Biochemist: The target is peptide deformylase from the Parcubacteria group.

Target sequence: MLPLIITPNEILRAVAKPAILPPTEEEIKLAQGLIEAMKHYHGIGLAAPQVNVSTRLIVVATAGEPTVYFNPEISKNSWRKIEMEEGCLSIPGVFGLVKRPARVLAKYFNLSGQEKEEWLDGMVARIYQHEVDHLNGILFTDKATKLISGQELLAQYGLG

Starting minibinder sequence: MRKEVEKILKSPLSKEEKREKIGKIFKEFLEKQGPEDYTEEEKKEAYKQQNELTDFVVENDAFPGGFKF

Folding the sequences together gives this model.
């Protein structure tokens, strides 16, 4: 089981390095490890920096097997924004309201190294944006308009 | 949404009943985005995405304690 990184940790603030394409055997094993970690920690998304690997790789819960996104990008987003409560496995006990675009056009490479471009919507769009932020050293607490709980924990997490 | 989903997951409801209730919550969130402007294929794909997430959440108990991304 890959170890979960808890803030503060400099890897969560780093800009992650591009994944090698087509994905190497090591990167495929990393993707599998991310899926296992996400399930183990009861999450619905996970980014490689959260398991101490500075690589542009995320996983998002979908039917059966979670979807793997290598070098994920957001090439377009809707102007309509929706506010929703978010939490993060790397920031235990903190929840807050975040406004984000309702839809995003995801551009990424899959496990086979094929380039994909697709609109993501609803909860899936929300999760994708949260995980892509991790690859750029951005935590949801940077974007929260209001904290719902865990305000007292921010100082010890270096987020205050 | 978090509290509602968590309450449903902790309940004695069957997985099928949990899937129905949680699926409704995720569909309602999607519907706030105004899917009337979508093509029929875009609507089908968007609802499929929500259904797939719902299945994952119920099968993996993936929501205790909130939206853990």
């Amino acid at each position: 089981m890959l170890p979960l990184i808890i803030t503060p940790n400099e890897i969560l603030r780093a800009v992650a390095k591009p994944a090698i394409l087509p994905p190497t055997e090591e990167e495929i094993k990393l993707a599998q490890g991310l899926i296992e970690a996400m399930k183990h920690y009861h999450g619905i998304g996970l980014a490689a920096p959260q398991v101490n690997v500075s690589t542009r790789l995320i996983v998002v819960a979908t039917a059966g097997e979670p979807t793997v996104y290598f070098n994920p990008e957001i090439s377009k987003n809707s102007w309509r924004k929706i506010e929703m409560e978010e939490g993060c496995l790397s920031i235990p006990g903190v929840f807050g309201l975040v406004k984000r675009p309702a839809r995003v056009l995801a551009k990424y490479f899959n496990l086979s190294g094929q380039e994909k471009e697709e609109w993501l919507d609803g909860m899936v769009a929300r999760i994708y944006q949260h995980e892509v932020d991790h690859l750029n050293g951005i935590l949801f607490t940077d974007k929260a308009t209001k904290l719902i709980s865990g305000q007292e924990l921010l100082a010890q997490y270096g987020l205050g | 949404m978090r509290k509602e989903v968590e309450k449903i997951l902790k309940s004695p409801l069957s997985k099928e009943e949990k899937r129905e209730k949680i699926g409704k919550i995720f569909k309602e969130f999607l519907e706030k985005q105004g899917p009337e402007d979508y093509t029929e294929e875009e609507k089908k794909e968007a609802y499929k995405q929500q259904n797939e997430l719902t299945d994952f959440v119920v099968e993996n108990d993936a929501f205790p304690g909130g939206f853990k991304f």

All structures and effects of sequence changes are inferred from a prediction model, not measured. What happens with Phe26Val and Tyr38Glu in the binder?

Structural biologist: Predicted binding is far weaker, so the starting design stays as the reference. Binder Phe26, in helix 2, rests against target Met123, while binder Tyr38, in a loop, hydrogen-bonds to target Arg103 and Asp121. The mutant cannot be placed reliably. Valine may be too short, and glutamate may repel Asp121, but the two effects cannot be separated.

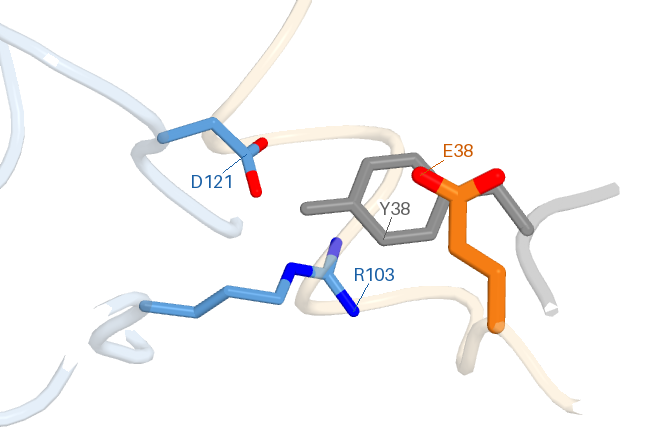
Tyr38Glu overlaid on the earlier pose near target Arg103 and Asp121, with the old side chain gray, the new one orange and target residues blue. Each close-up shows one of several predicted models, with close polar atoms joined by dashes; the text follows the consensus of the predictions, so the two can differ.

Biochemist: What about Lys32Phe with Lys68Glu?

Structural biologist: Computed binding hardly moves, and neither is kept. Binder position 32 only grazes target Ile82 with either side chain. In the binder's tail, Glu68 loses a backbone hydrogen bond to target Ile44, stays against Leu89 and picks up Phe95, possibly an even trade.

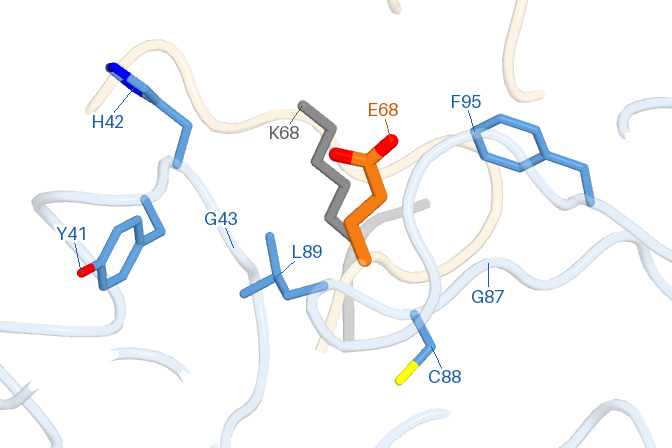
Lys68Glu with target His42, Leu89 and Phe95.

Biochemist: And Glu52Arg with Phe63Leu?

Structural biologist: The mutant is about level by the score, so the reference stands. In binder helix 3, Arg52 still lies against target Thr62 and bonds to Ala63 backbone to backbone. Binder Leu63 keeps the contact with target Ile44 and adds a backbone bond to His42. Neither bond uses the new side chains.

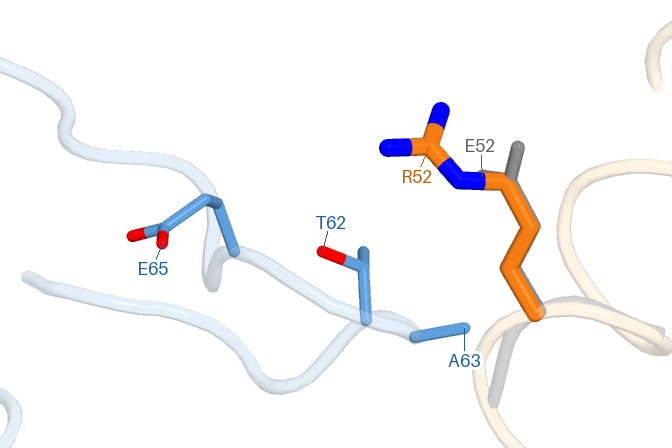
Glu52Arg with target Thr62, Ala63 and Glu65.

Biochemist: Suppose Glu52Arg comes with Lys32Glu instead?

Structural biologist: Predicted binding is essentially unchanged, and both are dropped. Binder Arg52 behaves as before, and Glu32 settles against target Ile82. The hydrogen bond to target Asp121 passes from binder Tyr38 to Gln33. This pair of charge reversals appears tolerated.

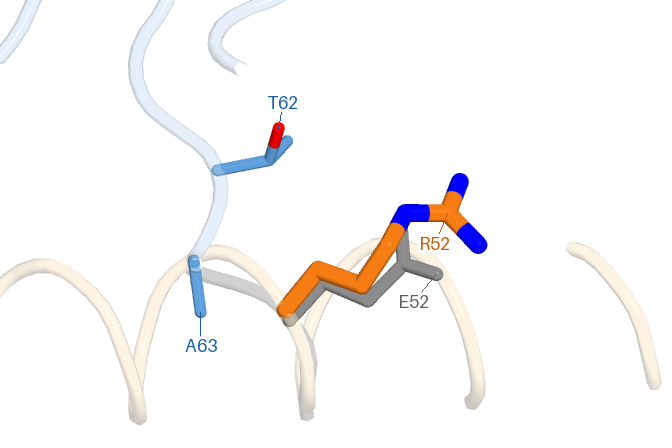
Glu52Arg with target Thr62 and Ala63.

Biochemist: What does Gly65Val do in the tail?

Structural biologist: It is expected to make little difference, so glycine stays. Binder Gly65 skims target Phe95, whereas valine skims Tyr41 and His42. The added bulk finds no substantial packing.

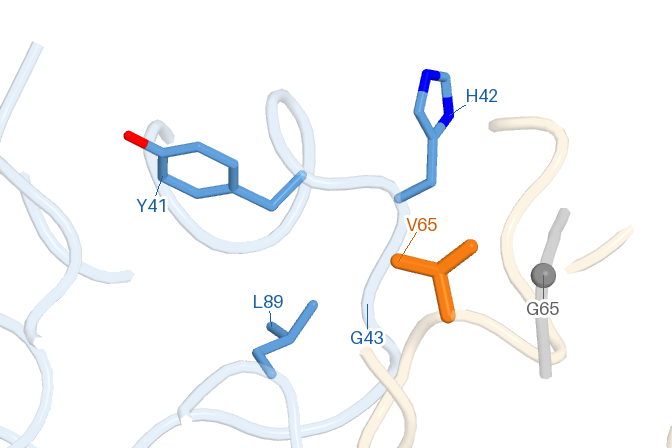
Gly65Val near target Tyr41 and His42, with the old binder overlaid on the new pose.

Biochemist: How does Gln50Glu in binder helix 3 fare?

Structural biologist: Computed binding goes down sharply, and the change is rejected. Binder Gln50 hydrogen-bonds to the backbone of target Asp121 and Met123; glutamate keeps only the Met123 bond. Neighboring binder Gln49 also loses its bonds to the target backbone. A likely reason is that glutamine's amide can both donate and accept hydrogen bonds, whereas a carboxylate only accepts.

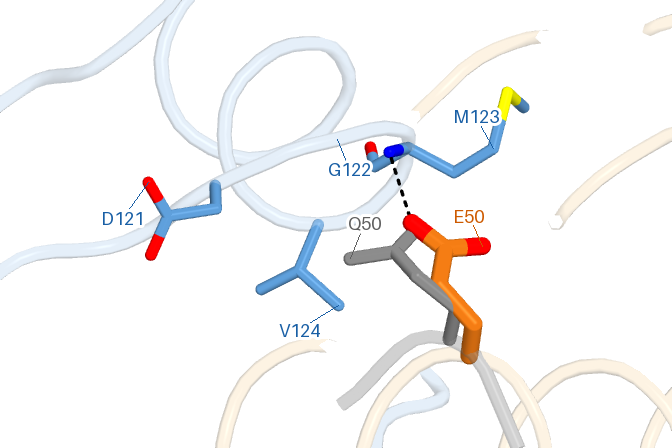
Gln50Glu with target Asp121, Gly122 and Met123.

Biochemist: And next door, Gln49Leu?

Structural biologist: That is expected to hurt badly, so glutamine remains. Binder Gln49 bonds to the backbone of target Trp119 and Asp121 while nestling against Leu120 and Val124. Leucine's side chain cannot form those bonds and scarcely reaches the two hydrophobic residues. Nonpolar neighbors do not necessarily call for a nonpolar side chain.

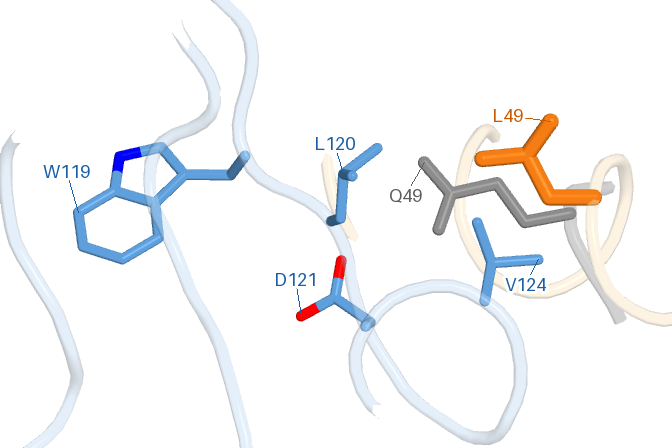
Gln49Leu with target Trp119, Leu120, Asp121 and Val124.

Biochemist: What comes of Gly34Asp?

Structural biologist: Predicted binding stays about the same, and the reference holds. Either residue in this binder loop only brushes target Arg80. Despite the opposite charges, no salt bridge appears.

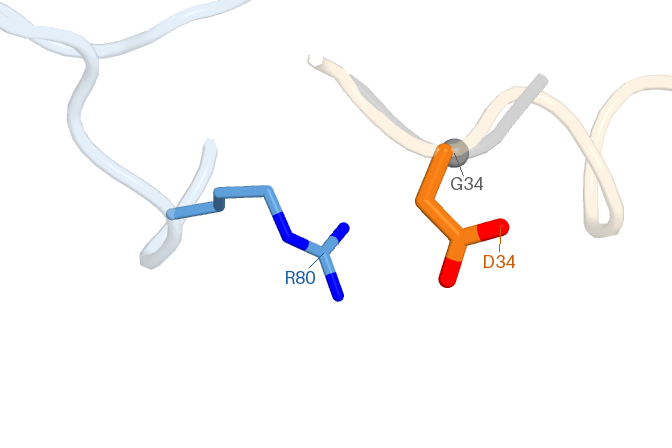
Gly34Asp with target Arg80.

Biochemist: How about Asn60His with Phe69Asn?

Structural biologist: Predicted binding is stronger, and this mutant becomes the reference. In binder helix 3, His60 keeps the backbone hydrogen bond to target His42 and adds packing against Lys39. At the binder's end, Phe69 contacts target Ile44, Glu86, Ile127 and His130, whereas Asn69 merely grazes Cys88, Leu89 and Ser90. Losing that packing does not obviously explain a gain, and this pair cannot show which change is responsible.

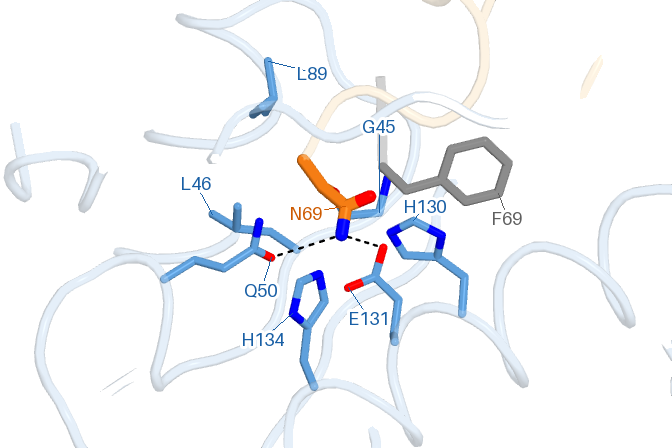
Phe69Asn with target Gln50, Leu89 and His130.

Biochemist: From there, what does Phe63Tyr do?

Structural biologist: It roughly ties by the score and is not retained. Binder Tyr63 preserves the backbone bond to target His42 but gives up packing against Ile44 and Met123, which suggests that this packing contributes little here.

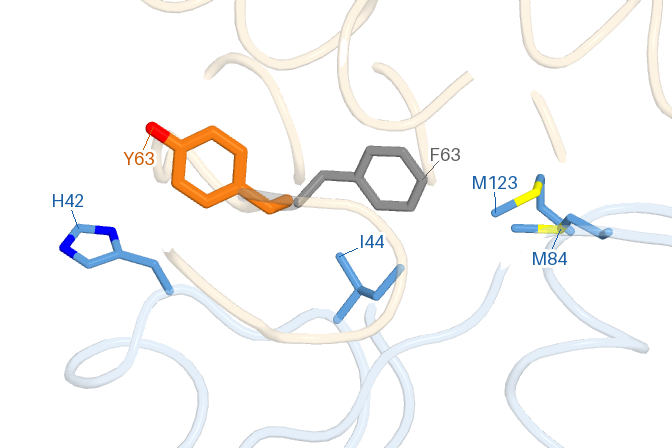
Phe63Tyr with target His42, Ile44 and Met123.

Biochemist: And Phe29Tyr together with Pro64Arg?

Structural biologist: Computed binding goes up, and both enter the reference. In binder helix 2, Tyr29 keeps the ring's contacts with target Ile82, Met84, Gly122 and Met123 and adds a hydrogen bond to Arg126. Binder Gln33 also gains a bond to target Asp121. In the tail, Arg64 touches target His42 as proline does. The new hydroxyl is a plausible contributor, but removing proline may also free the tail.

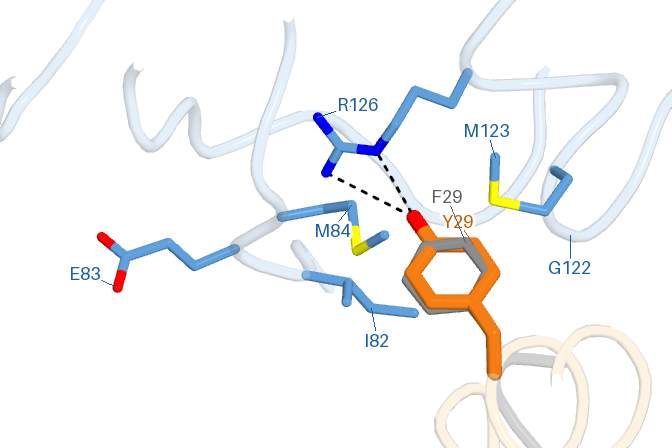
Phe29Tyr with target Ile82, Met84, Met123 and Arg126.

Biochemist: What if Gln49Leu is combined with Gln50Asn?

Structural biologist: The mutant is far inferior by the score and is discarded. Both binder positions lose their hydrogen bonds to the target backbone, at Trp119, Asp121 and Met123. Binder Asn50 has no consistent contact, perhaps because its amide sits on a chain one carbon shorter. Its share is uncertain, since Gln49Leu alone already carries a large predicted cost.

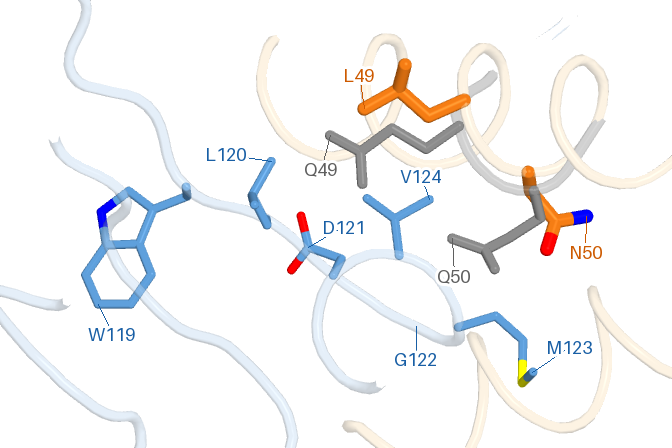
Gln49Leu and Gln50Asn with target Trp119 through Val124.

Biochemist: What about Tyr29Phe with Asn69Phe?

Structural biologist: Together they are expected to hurt, so neither is adopted. Binder Phe29 keeps its packing but loses the bond to target Arg126. Binder Phe69 gains contacts with target Ile44, Glu86, Arg126, Ile127 and His130, plus backbone bonds to Gly87 and Leu89. Meanwhile, binder Gln33 lets go of target Arg103 and Asp121.

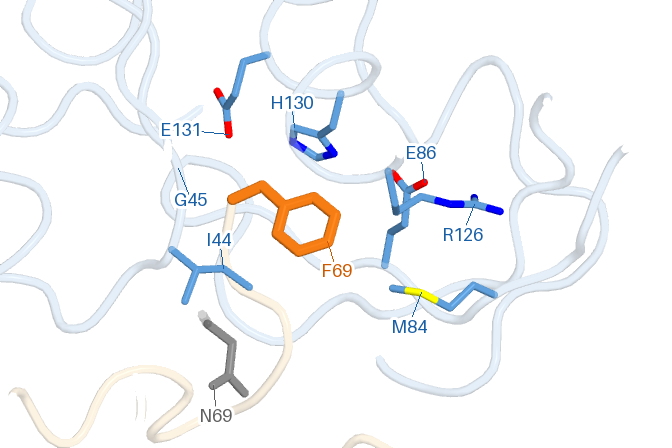
Asn69Phe near target Ile44, Glu86, Arg126 and His130, with the old binder overlaid on the new pose.

Biochemist: And Asn69Phe alone?

Structural biologist: Predicted binding is weaker, so Asn69 stays, and this time the effect belongs to one position. Binder Phe69 makes much the same contacts as in the previous mutant, while binder Phe63 loses target Met123 and binder Phe67 loses target Arg126. The ring may compete with the rest of the tail, though the contacts do not fully explain the result.

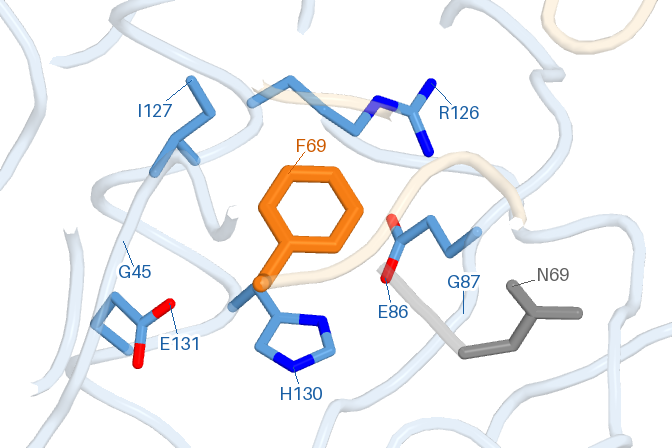
Asn69Phe near target Glu86, Arg126, Ile127 and His130, with the old binder superimposed on the new pose.

Biochemist: How do Ala46Asn and Gln49Glu fare in helix 3?

Structural biologist: Computed binding goes down steeply, leaving the reference in place. Binder Asn46 adds a hydrogen bond to target Asp121, but Glu49 loses the bonds to the backbone of target Trp119 and Asp121. Binder Gln50 loses its Asp121 bond too. That fits a need for the amide at position 49, although Asn46 may share the blame.

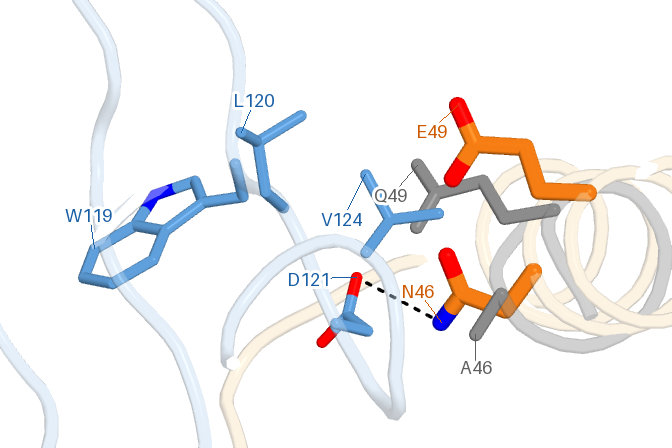
Gln49Glu and Ala46Asn with target Trp119, Leu120, Asp121 and Val124.

Biochemist: What happens with Arg64Phe?

Structural biologist: This mutant is superior by the score and becomes the reference. Binder Arg64 leans only on target His42. Phe64 instead occupies a pocket formed by target Ile44, Met84, Glu86, Gly87, Met123, Arg126, Ile127 and His130, while binder Phe67 withdraws from Ile44 and Glu86. The isoleucines and methionines probably suit an aromatic ring. Binder Phe69 reaches much the same site in other designs, so it seems to matter which position supplies the ring.

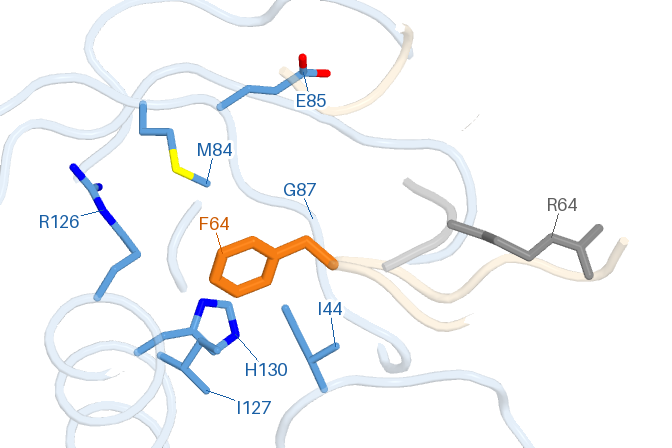
Arg64Phe near target Ile44, Met84, Arg126, Ile127 and His130, with the old binder overlaid on the new pose.

Biochemist: And His60Asn with Gly66Ala?

Structural biologist: Predicted binding is weaker, and neither is carried forward. Binder Asn60 keeps the backbone bond to target His42 but loses Lys39, while binder Ala66 gains packing against target Phe95. Binder Phe64 also loses target Met123, Arg126 and Ile127. Either the missing histidine or a tail deprived of glycine's flexibility could be responsible.

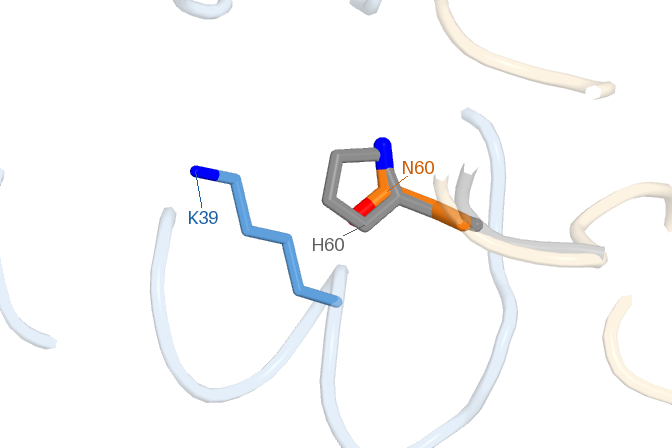
His60Asn with target Lys39.

Biochemist: What about Gln49Arg with Phe63Val?

Structural biologist: The pair is expected to hurt greatly, so the reference is unchanged. Binder Arg49 forms a salt bridge with target Glu118 and keeps the Trp119 backbone bond, but loses the one to Asp121. Binder Gln50 loses both its bonds to the target backbone, and Val63 lacks the packing against target Ile44 and Met123. The broken glutamine network seems the likelier cause, though the changes are not separated.

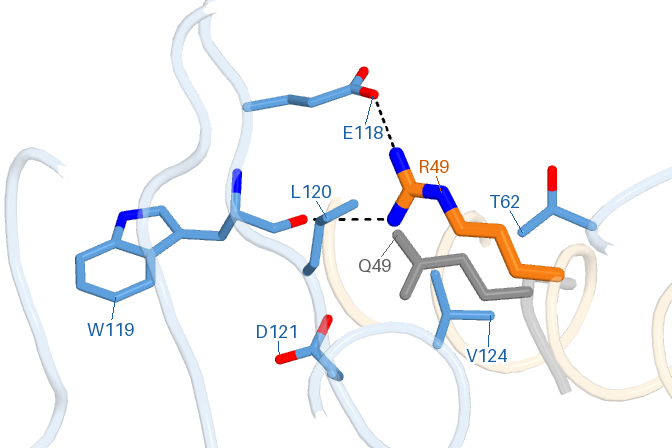
Gln49Arg with target Glu118, Trp119, Leu120 and Asp121.

Biochemist: Which design comes out best overall?

Structural biologist: The one carrying Phe29Tyr, Asn60His, Pro64Phe and Phe69Asn. Its predicted binding is far stronger than the starting design's, and its interface is modelled with confidence.

Final sequence: MRKEVEKILKSPLSKEEKREKIGKIFKEYLEKQGPEDYTEEEKKEAYKQQNELTDFVVEHDAFFGGFKN

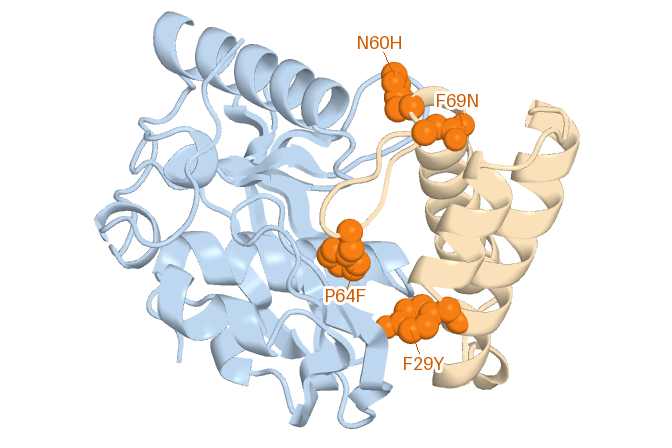
The final complex, with the target pale blue, the binder pale orange and side chains that differ from the start as orange spheres.

Biochemist: So what does this target want from a binder?

Structural biologist: Most clearly, the predictions favor glutamine at binder positions 49 and 50, where neutral amides reach the target backbone at Trp119, Asp121 and Met123. Every mutant that replaces either is far inferior by the score.

They also favor phenylalanine at binder position 64, in the pocket around target Ile44, Met84 and Ile127, and asparagine over phenylalanine at binder position 69. Binder Tyr29, bonding to target Arg126, and binder His60, against target Lys39, look useful, though neither is assessed alone. Binder Phe26 and Tyr38 seem worth keeping aromatic, on evidence from their joint replacement. Binder Leu53 and Phe56 provide hydrophobic packing in the model but are never varied.

Binder positions 32, 34, 52, 65 and 68 tolerate the changes tried, and position 63 accepts leucine or tyrosine. The predictions argue against swapping the glutamines for charged or hydrophobic residues, and against adding a contact that dislodges its neighbors from the target.